User: The target is a DUF493 domain-containing protein from Flavobacteriales.

Target: MLTFLKIYMDMIYICTKVMSLMNSKENPKKFYERFRGQLQTSQEWPGLYMFKFIVKSKSDQVEKLKKLFDKSQKEVSLVNSSKNTFQSLTIKIQMASPDEVIDIYKKVAKIHDVIIL

Starting nanobody, numbered sequentially: EVQLVESGGGLVQPGGSLTLSCAASGSVDRLLVAAWYRQAPGKKRELVAGINAFGMTFYMDSVKGRFTISRDNAKNSVYLQMNSLRAEDTAVYYCAALVLTPEGMGPYWGQGTLVTVSS

Computed backbone of the complex, before any changes:
């Protein structure tokens, strides 16, 4: 039986499980090249892009993430989980190119305990 | 309103192949992580494969090497290529995803598509 919470938690599990590949010393460049192609075809550039992250509540990660975007006009939204153990951070921001988006993701991948959605 | 709609199910012989498609419609900004589930008669639902926004994939052991999950972000679509099908793969297959919309983010899932593997 598919339910809202079960699916949501399974999706978080999947993101956590596969993120170890991005944090590997042998980070697979193929993923970024494929992703770049999909970014190029999915929208116009420059254009607005929404980053979505999951972090632990009351952690330094929200401020660390926000600092990655200090040079651009941005919209930031932060929503607590029902038990207030995690927070969903959304950053909507004008990005010049797929490469700029990928550079952000590479930097985020080095921050501990951040789930990239 | 966002809907996920699966297609591509049907009757196939053992050893055959089938491609399932899942398309998101409605006011969709972006699909985030997505997955395929299946449920055989009298069995529990199981997570078959998953794919994150970067295209990194996860598979349950019994389908690894036979099934391939993929995505096309421009079409807001997710696919499951199923090869070397076996009778035990018979199930209703469901697509699910976290979907980013103007109103927010949430999980969505489809009605399912039946895959029958039989002689």
């Amino acid at each position: 039986m598919l339910t809202f919470l079960k699916i949501y938690m399974d999706m978080i599990y999947i993101c956590t499980k596969v993120m170890s590949l991005m944090n590997s010393k042998e980070n697979p460049k193929k993923f970024y090249e494929r992703f770049r192609g999909q970014l190029q075809t999915s929208q116009e550039w420059p254009g607005l892009y929404m980053f979505k992250f999951i972090v632990k509540s009351k952690s330094d990660q929200v401020e660390k993430l926000k600092k990655l975007f200090d040079k651009s006009q941005k919209e930031v939204s932060l929503v607590n989980s029902s038990k207030n153990t995690f927070q969903s951070l959304t950053i909507k921001i004008q990005m010049a190119s797929p490469d700029e988006v990928i550079d952000i993701y590479k930097k985020v991948a080095k921050i501990h305990d951040v789930i990239i959605l | 309103e966002v809907q996920l709609v699966e297609s591509g199910g049907g009757l196939v012989q053992p050893g055959g192949s089938l491609t399932l498609s899942c398309a998101a419609s409605g006011s969709v900004d972006r699909l985030l992580v997505a997955a395929w589930y299946r449920q055989a008669p009298g069995k529990k639902r199981e997570l078959v494969a998953g794919i994150n926004a970067f295209g990194m994939t996860f598979y349950m052991d019994s389908v690894k090497g036979r099934f391939t999950i993929s995505r096309d972000n421009a079409k807001n679509s997710v696919y499951l290529q199923m090869n070397s099908l076996r009778a035990e793969d018979t199930a209703v297959y469901y697509c699910a995803a976290l979907v980013l919309t103007p109103e927010g983010m949430g999980p969505y899932w489809g009605q399912g598509t039946l895959v029958t593997v039989s002689s």

Model: All structures and outcomes here come from computation, not from laboratory measurement.

User: What does N52L do in the binder's CDR2?

Model: It is expected to hurt. Asparagine touches target V18, and leucine adds I14 and C15, but the binder's R71 and N73 lose their hydrogen bonds to target Q38, which may outweigh that gain. The starting design remains the reference.

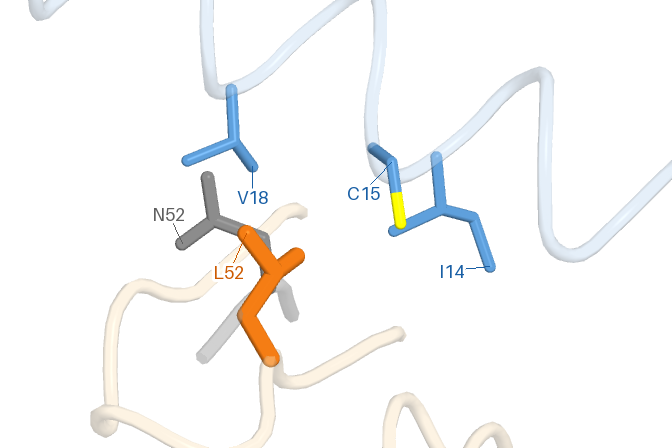
N52L beside target I14, C15 and V18, with the old side chain gray, the new one orange and target residues blue. These views use one predicted model apiece and draw its polar contacts as dashes; only those that persist from model to model count as bonds in the text.

User: And V33L, in CDR1?

Model: This variant scores far below the reference. Valine sits against M11, I14 and C15 on a target helix, whereas leucine yields no reliable complex, suggesting little spare room there.

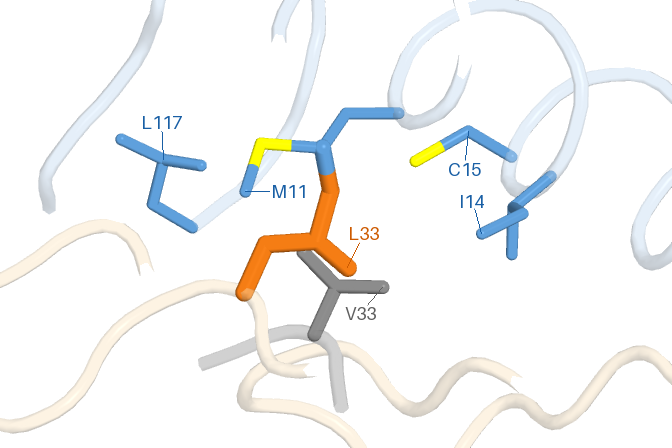
V33L with target M11, I14, C15 and L117.

User: What about R30M/A35I/I51W/M105W?

Model: Predicted binding is much weaker. Originally, binder R30 hydrogen-bonds to target Y49 and the M50 backbone, A35 meets target M11, I51 grazes target I14, and M105 lies against target Y8, K52 and L117. The variant cannot be placed confidently, and no single mutation can be blamed.

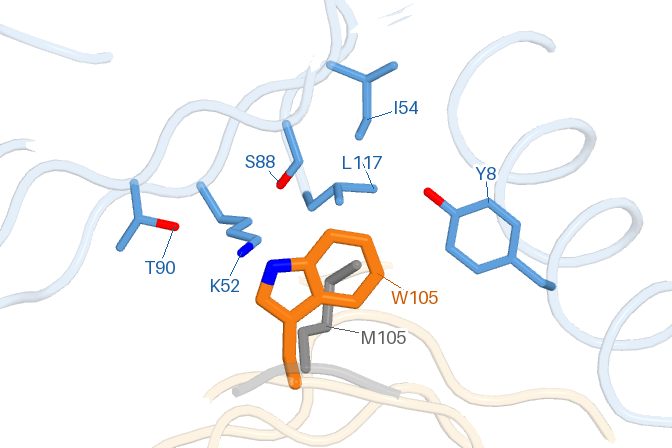
M105W overlaid on the earlier pose, near target Y8, K52 and L117.

User: How does F54M in CDR2 fare?

Model: It scores above the starting design and becomes the reference. Methionine keeps phenylalanine's contacts with target F35, Y105 and I116 and adds F31 and Y32, although binder N73 loses its hydrogen bond to target Q38. A flexible chain may fit this aromatic cluster better than a rigid ring.

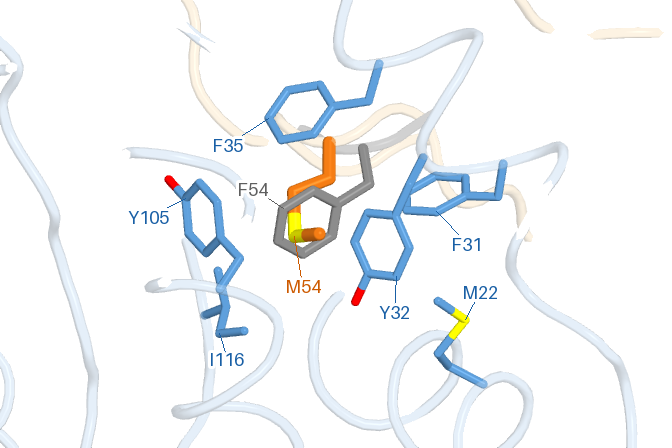
F54M among target F31, Y32, F35, Y105 and I116.

User: What if N52L is added to that?

Model: The variant is predicted to bind more weakly. Leucine adds target C15 to V18, but binder M56 loses target M19, F58 loses target Y13, and the N73 backbone loses a hydrogen bond to target Q38. In this setting, leucine seems to unsettle its neighbours.

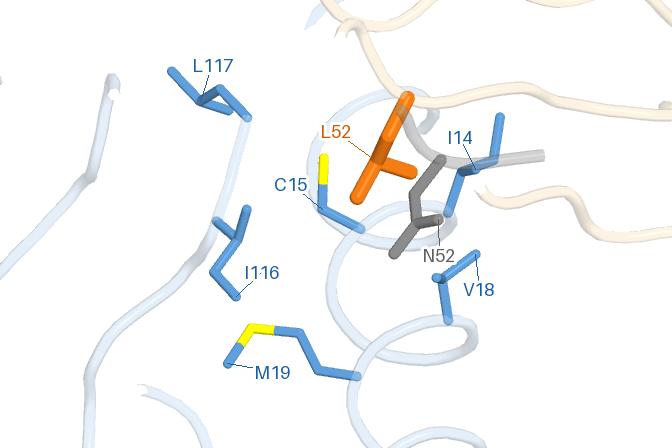
N52L near target I14, C15, V18 and M19.

User: And M105F, in CDR3?

Model: It is expected to hurt badly. Methionine rests on target Y8, K52 and L117, while phenylalanine leaves the binding mode uncertain. The ring may not fit that site with the surrounding loops as they are.

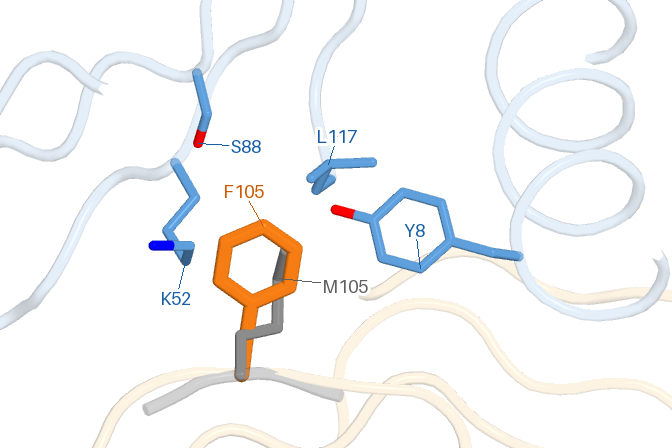
M105F superimposed on the earlier pose, with target Y8, K52, S88 and L117.

User: What does M56L do in CDR2?

Model: It scores about level with the reference and is not kept. Leucine retains target V18, M22 and F31 and gives up M19, so that contact appears dispensable.

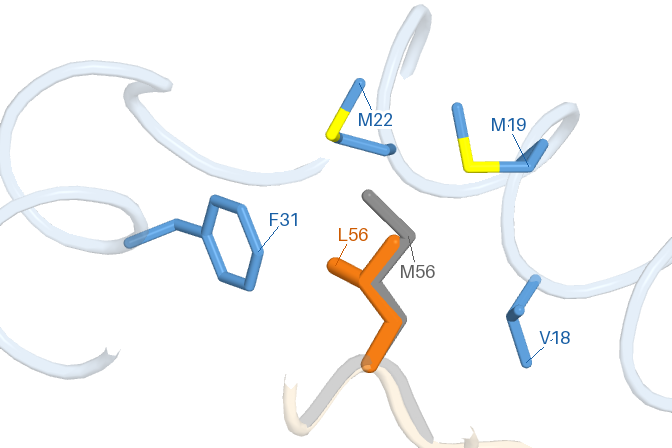
M56L with target V18, M19, M22 and F31.

User: How about R30F, in CDR1?

Model: Much weaker binding is predicted, and no dependable complex emerges. Phenylalanine cannot make arginine's hydrogen bonds to target Y49 and the M50 backbone, which may matter in this arrangement.

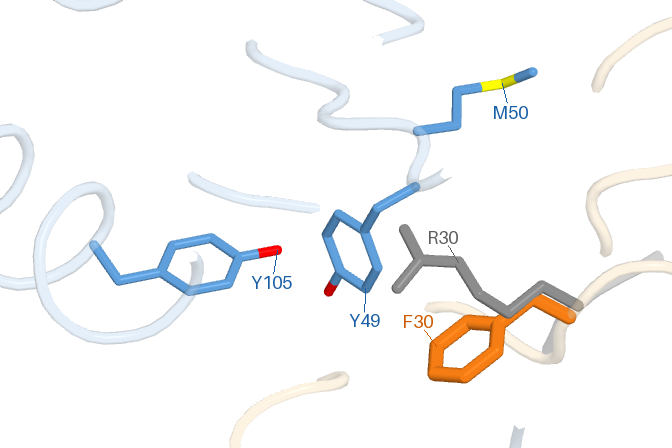
R30F laid over the earlier pose, near target Y49, M50 and Y105.

User: And N52P?

Model: This scores far below the reference. Proline reaches target I14 and C15 as well as V18, but binder R30 parts from target Y49, and binder L32 from target L117. Proline's constrained backbone may reshape CDR2 and shift the adjacent CDR1.

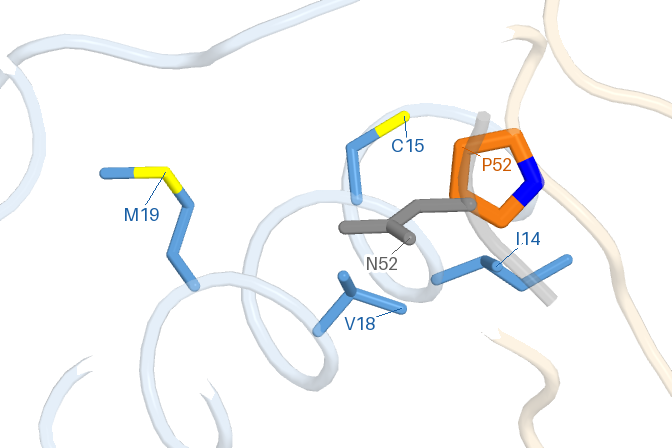
N52P beside target I14, C15, V18 and M19.

User: What happens with A35V/M54L/L98V/M105E?

Model: Together they are expected to hurt. Binder V35 still touches target M11, but L54 loses target Y32, and V98 loses target Y8 and L117. Binder E105 forms a salt bridge with target K52 while also giving up Y8 and L117. Lost hydrophobic packing may outweigh the charge pair, though the mutations are not separated.

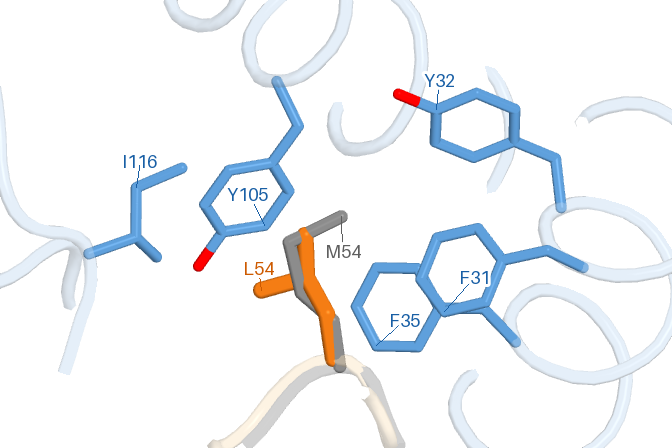
M54L among target F31, Y32, F35, Y105 and I116.

User: And A53L/M54A/F58H/M105F?

Model: The set scores below the reference. Binder L53 meets target K52 and L117, where alanine only brushed F35 and L117. Binder F105 moves onto target I54, V79 and the F86 to S88 strand, pairing its backbone with target N80 and S82. However, binder A54 keeps only target F35, H58 loses target Y13, and R30 loses its hydrogen bonds. Those losses plausibly exceed the gains.

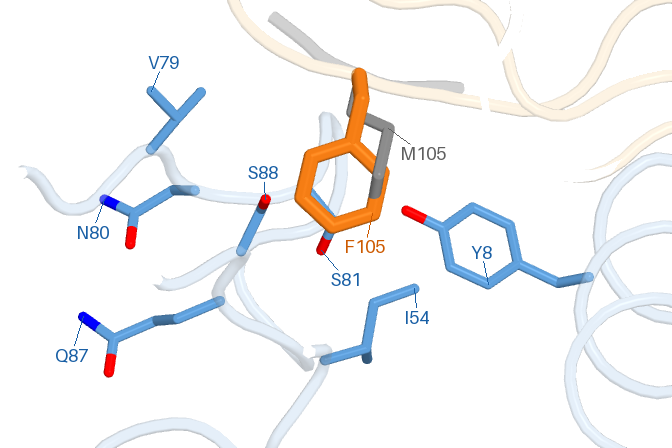
M105F with the old binder overlaid on the new pose, near target Y8, I54, V79 and S88.

User: What about M56W?

Model: It is predicted to bind far more weakly, with no trustworthy placement. Methionine lies among target V18, M19, M22 and F31, where leucine is tolerated but tryptophan is probably too bulky.

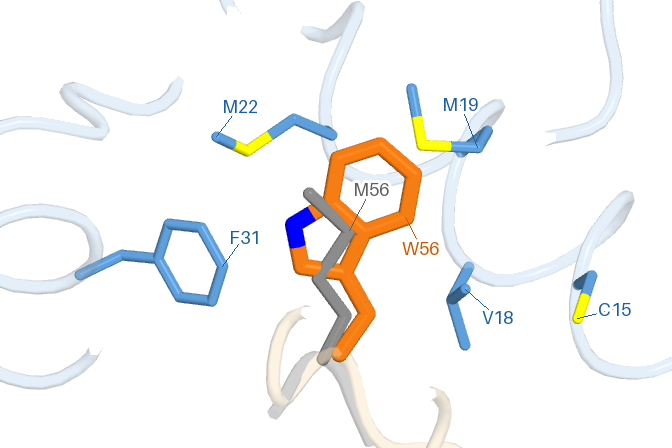
M56W placed on the earlier pose, with target V18, M19, M22 and F31.

User: How does A53L/M56L/L100E/M105F do?

Model: It is predicted to bind more tightly, and all four mutations join F54M in the reference. In CDR3, E100 trades leucine's contact with target M50 for a salt bridge to target K52. Binder F105 again settles on the target strands, with backbone hydrogen bonds to target Y8, N80 and S82. Binder L53 meets target K52 and L117, and L56 holds target V18 and F31. Binder R30 loses its hydrogen bonds and approaches the like-charged target K52. Since M105F alone hurts, its fit probably depends on its companions.

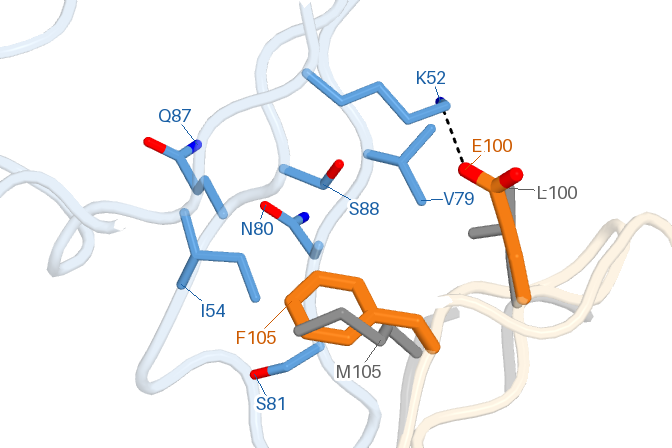
M105F and L100E with the old binder laid over the new pose, near target K52, I54, V79 and S88.

User: What does E100A do from there?

Model: It is expected to hurt greatly. The salt bridge to target K52 disappears, and alanine makes no lasting contact. This single mutation points to the glutamate's charge as a major support of the new arrangement.

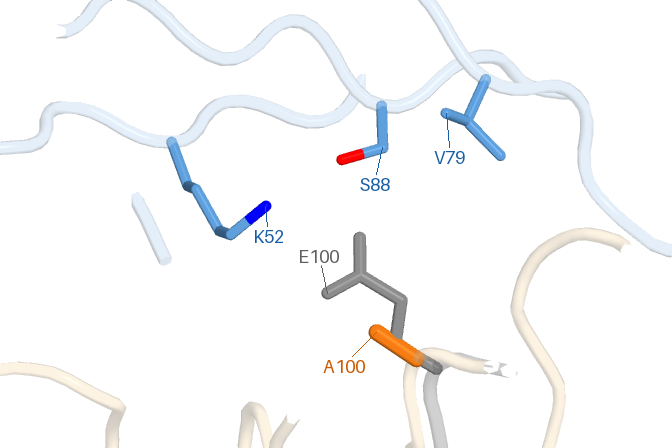
E100A with target K52, V79 and S88.

User: And V33F?

Model: It scores far below the reference. The ring keeps target M11 and I14 but swaps C15 for I7, while binder A35, N52 and W109 lose target M11, V18 and T3, respectively. The extra bulk seems to pry the helix away.

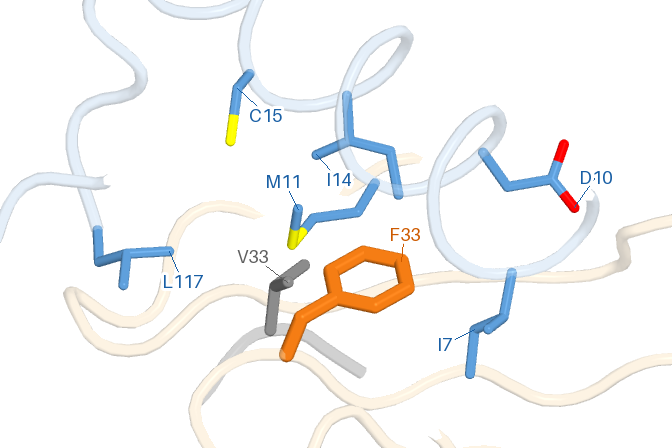
V33F against target I7, M11, I14 and C15.

User: How about F58Y, in CDR2?

Model: Predicted binding is essentially unchanged, so phenylalanine stays. Both rings lie against target Y13 and K17, and tyrosine's added contact with target I14 brings no clear benefit.

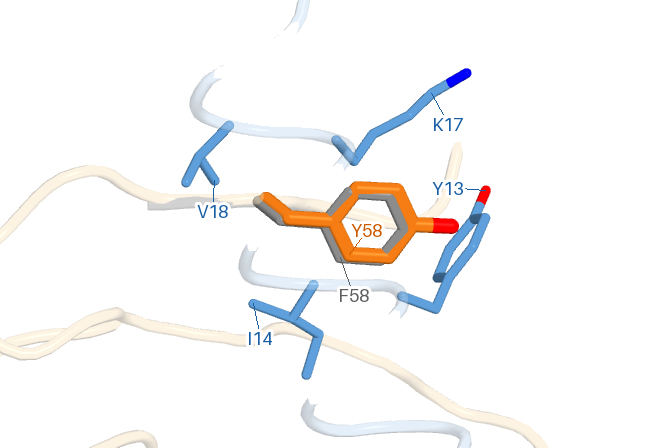
F58Y beside target Y13, I14, K17 and V18.

User: And L53M?

Model: It scores on a par with the reference, which keeps leucine. Either side chain covers target K52 and L117, consistent with their similar size and hydrophobicity.

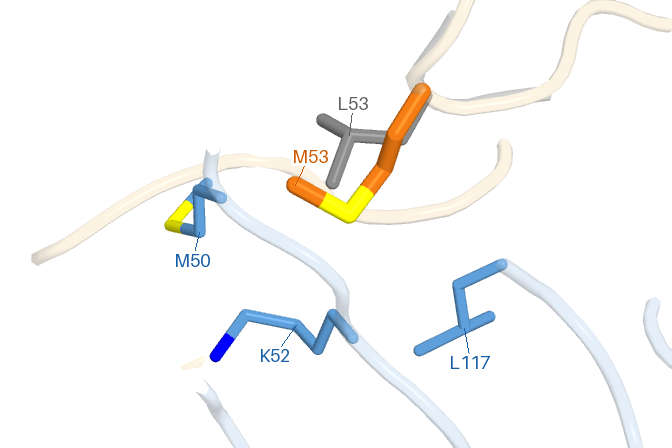
L53M near target M50, K52 and L117.

User: What does N52L do on this reference?

Model: Here it is expected to help, and it is carried forward. Asparagine touches target V18 and L117, and leucine adds I14, C15 and M19. Binder V33 gains target L117, while M54 loses target Y105. The same mutation hurts in two earlier backgrounds, so the intervening changes may position CDR2 to let leucine use this hydrophobic helix face.

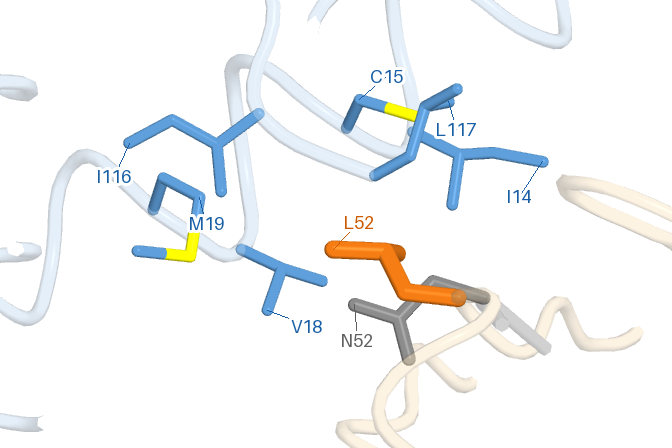
N52L among target I14, C15, V18, M19 and L117.

User: And V33M?

Model: Weaker binding is predicted, so valine stays. Methionine keeps target M11, I14 and L117 but loses C15. Binder L52 also loses target I14 and C15, and A35 loses target M11, again suggesting crowding.

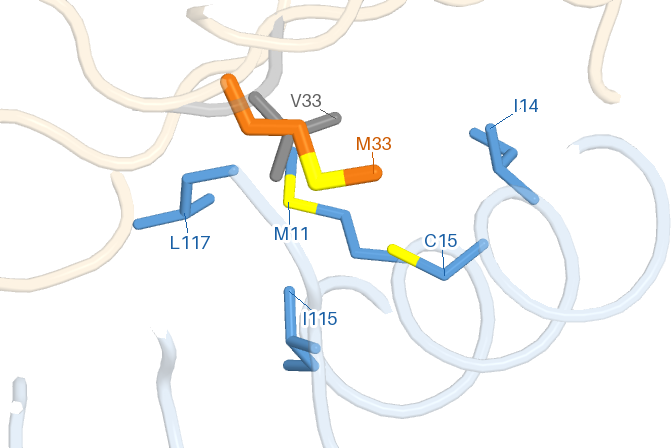
V33M with target M11, I14, C15 and L117.

User: Which design is best overall?

Model: The one carrying N52L/A53L/F54M/M56L/L100E/M105F, which scores far above the start and has a confidently predicted interface.

Final sequence: EVQLVESGGGLVQPGGSLTLSCAASGSVDRLLVAAWYRQAPGKKRELVAGILLMGLTFYMDSVKGRFTISRDNAKNSVYLQMNSLRAEDTAVYYCAALVETPEGFGPYWGQGTLVTVSS

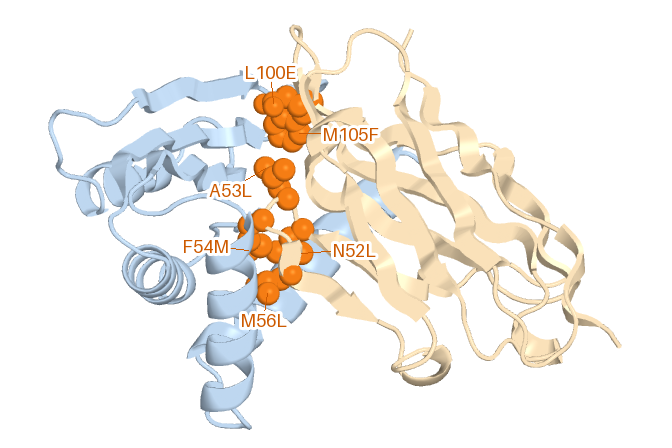
The whole final complex, with the target pale blue, the binder pale orange and side chains that differ from the start as orange spheres.

User: What does this target want from a binder?

Model: The predictions favor close hydrophobic cover of the target helix from M11 to M19, supplied by binder V33, A35, L52 and L56, with phenylalanine or tyrosine at 58. They favor methionine at binder position 54, near target F35, and leucine or methionine at 53, over target K52 and L117. In CDR3, they favor an acidic E100 paired with target K52, together with F105 against the target strands. Binder Y37, L98, P107 and W109 hold the target's N-terminal stretch, with Y37 hydrogen-bonding to target D10.

They disfavor side chains larger than valine at binder position 33, proline at 52, tryptophan at 56, removal of the charge at 100 and, at least in the earlier arrangement, phenylalanine at 30. Binder L52 and F105 are favored only in combination with other mutations, so each needs judging in its own background.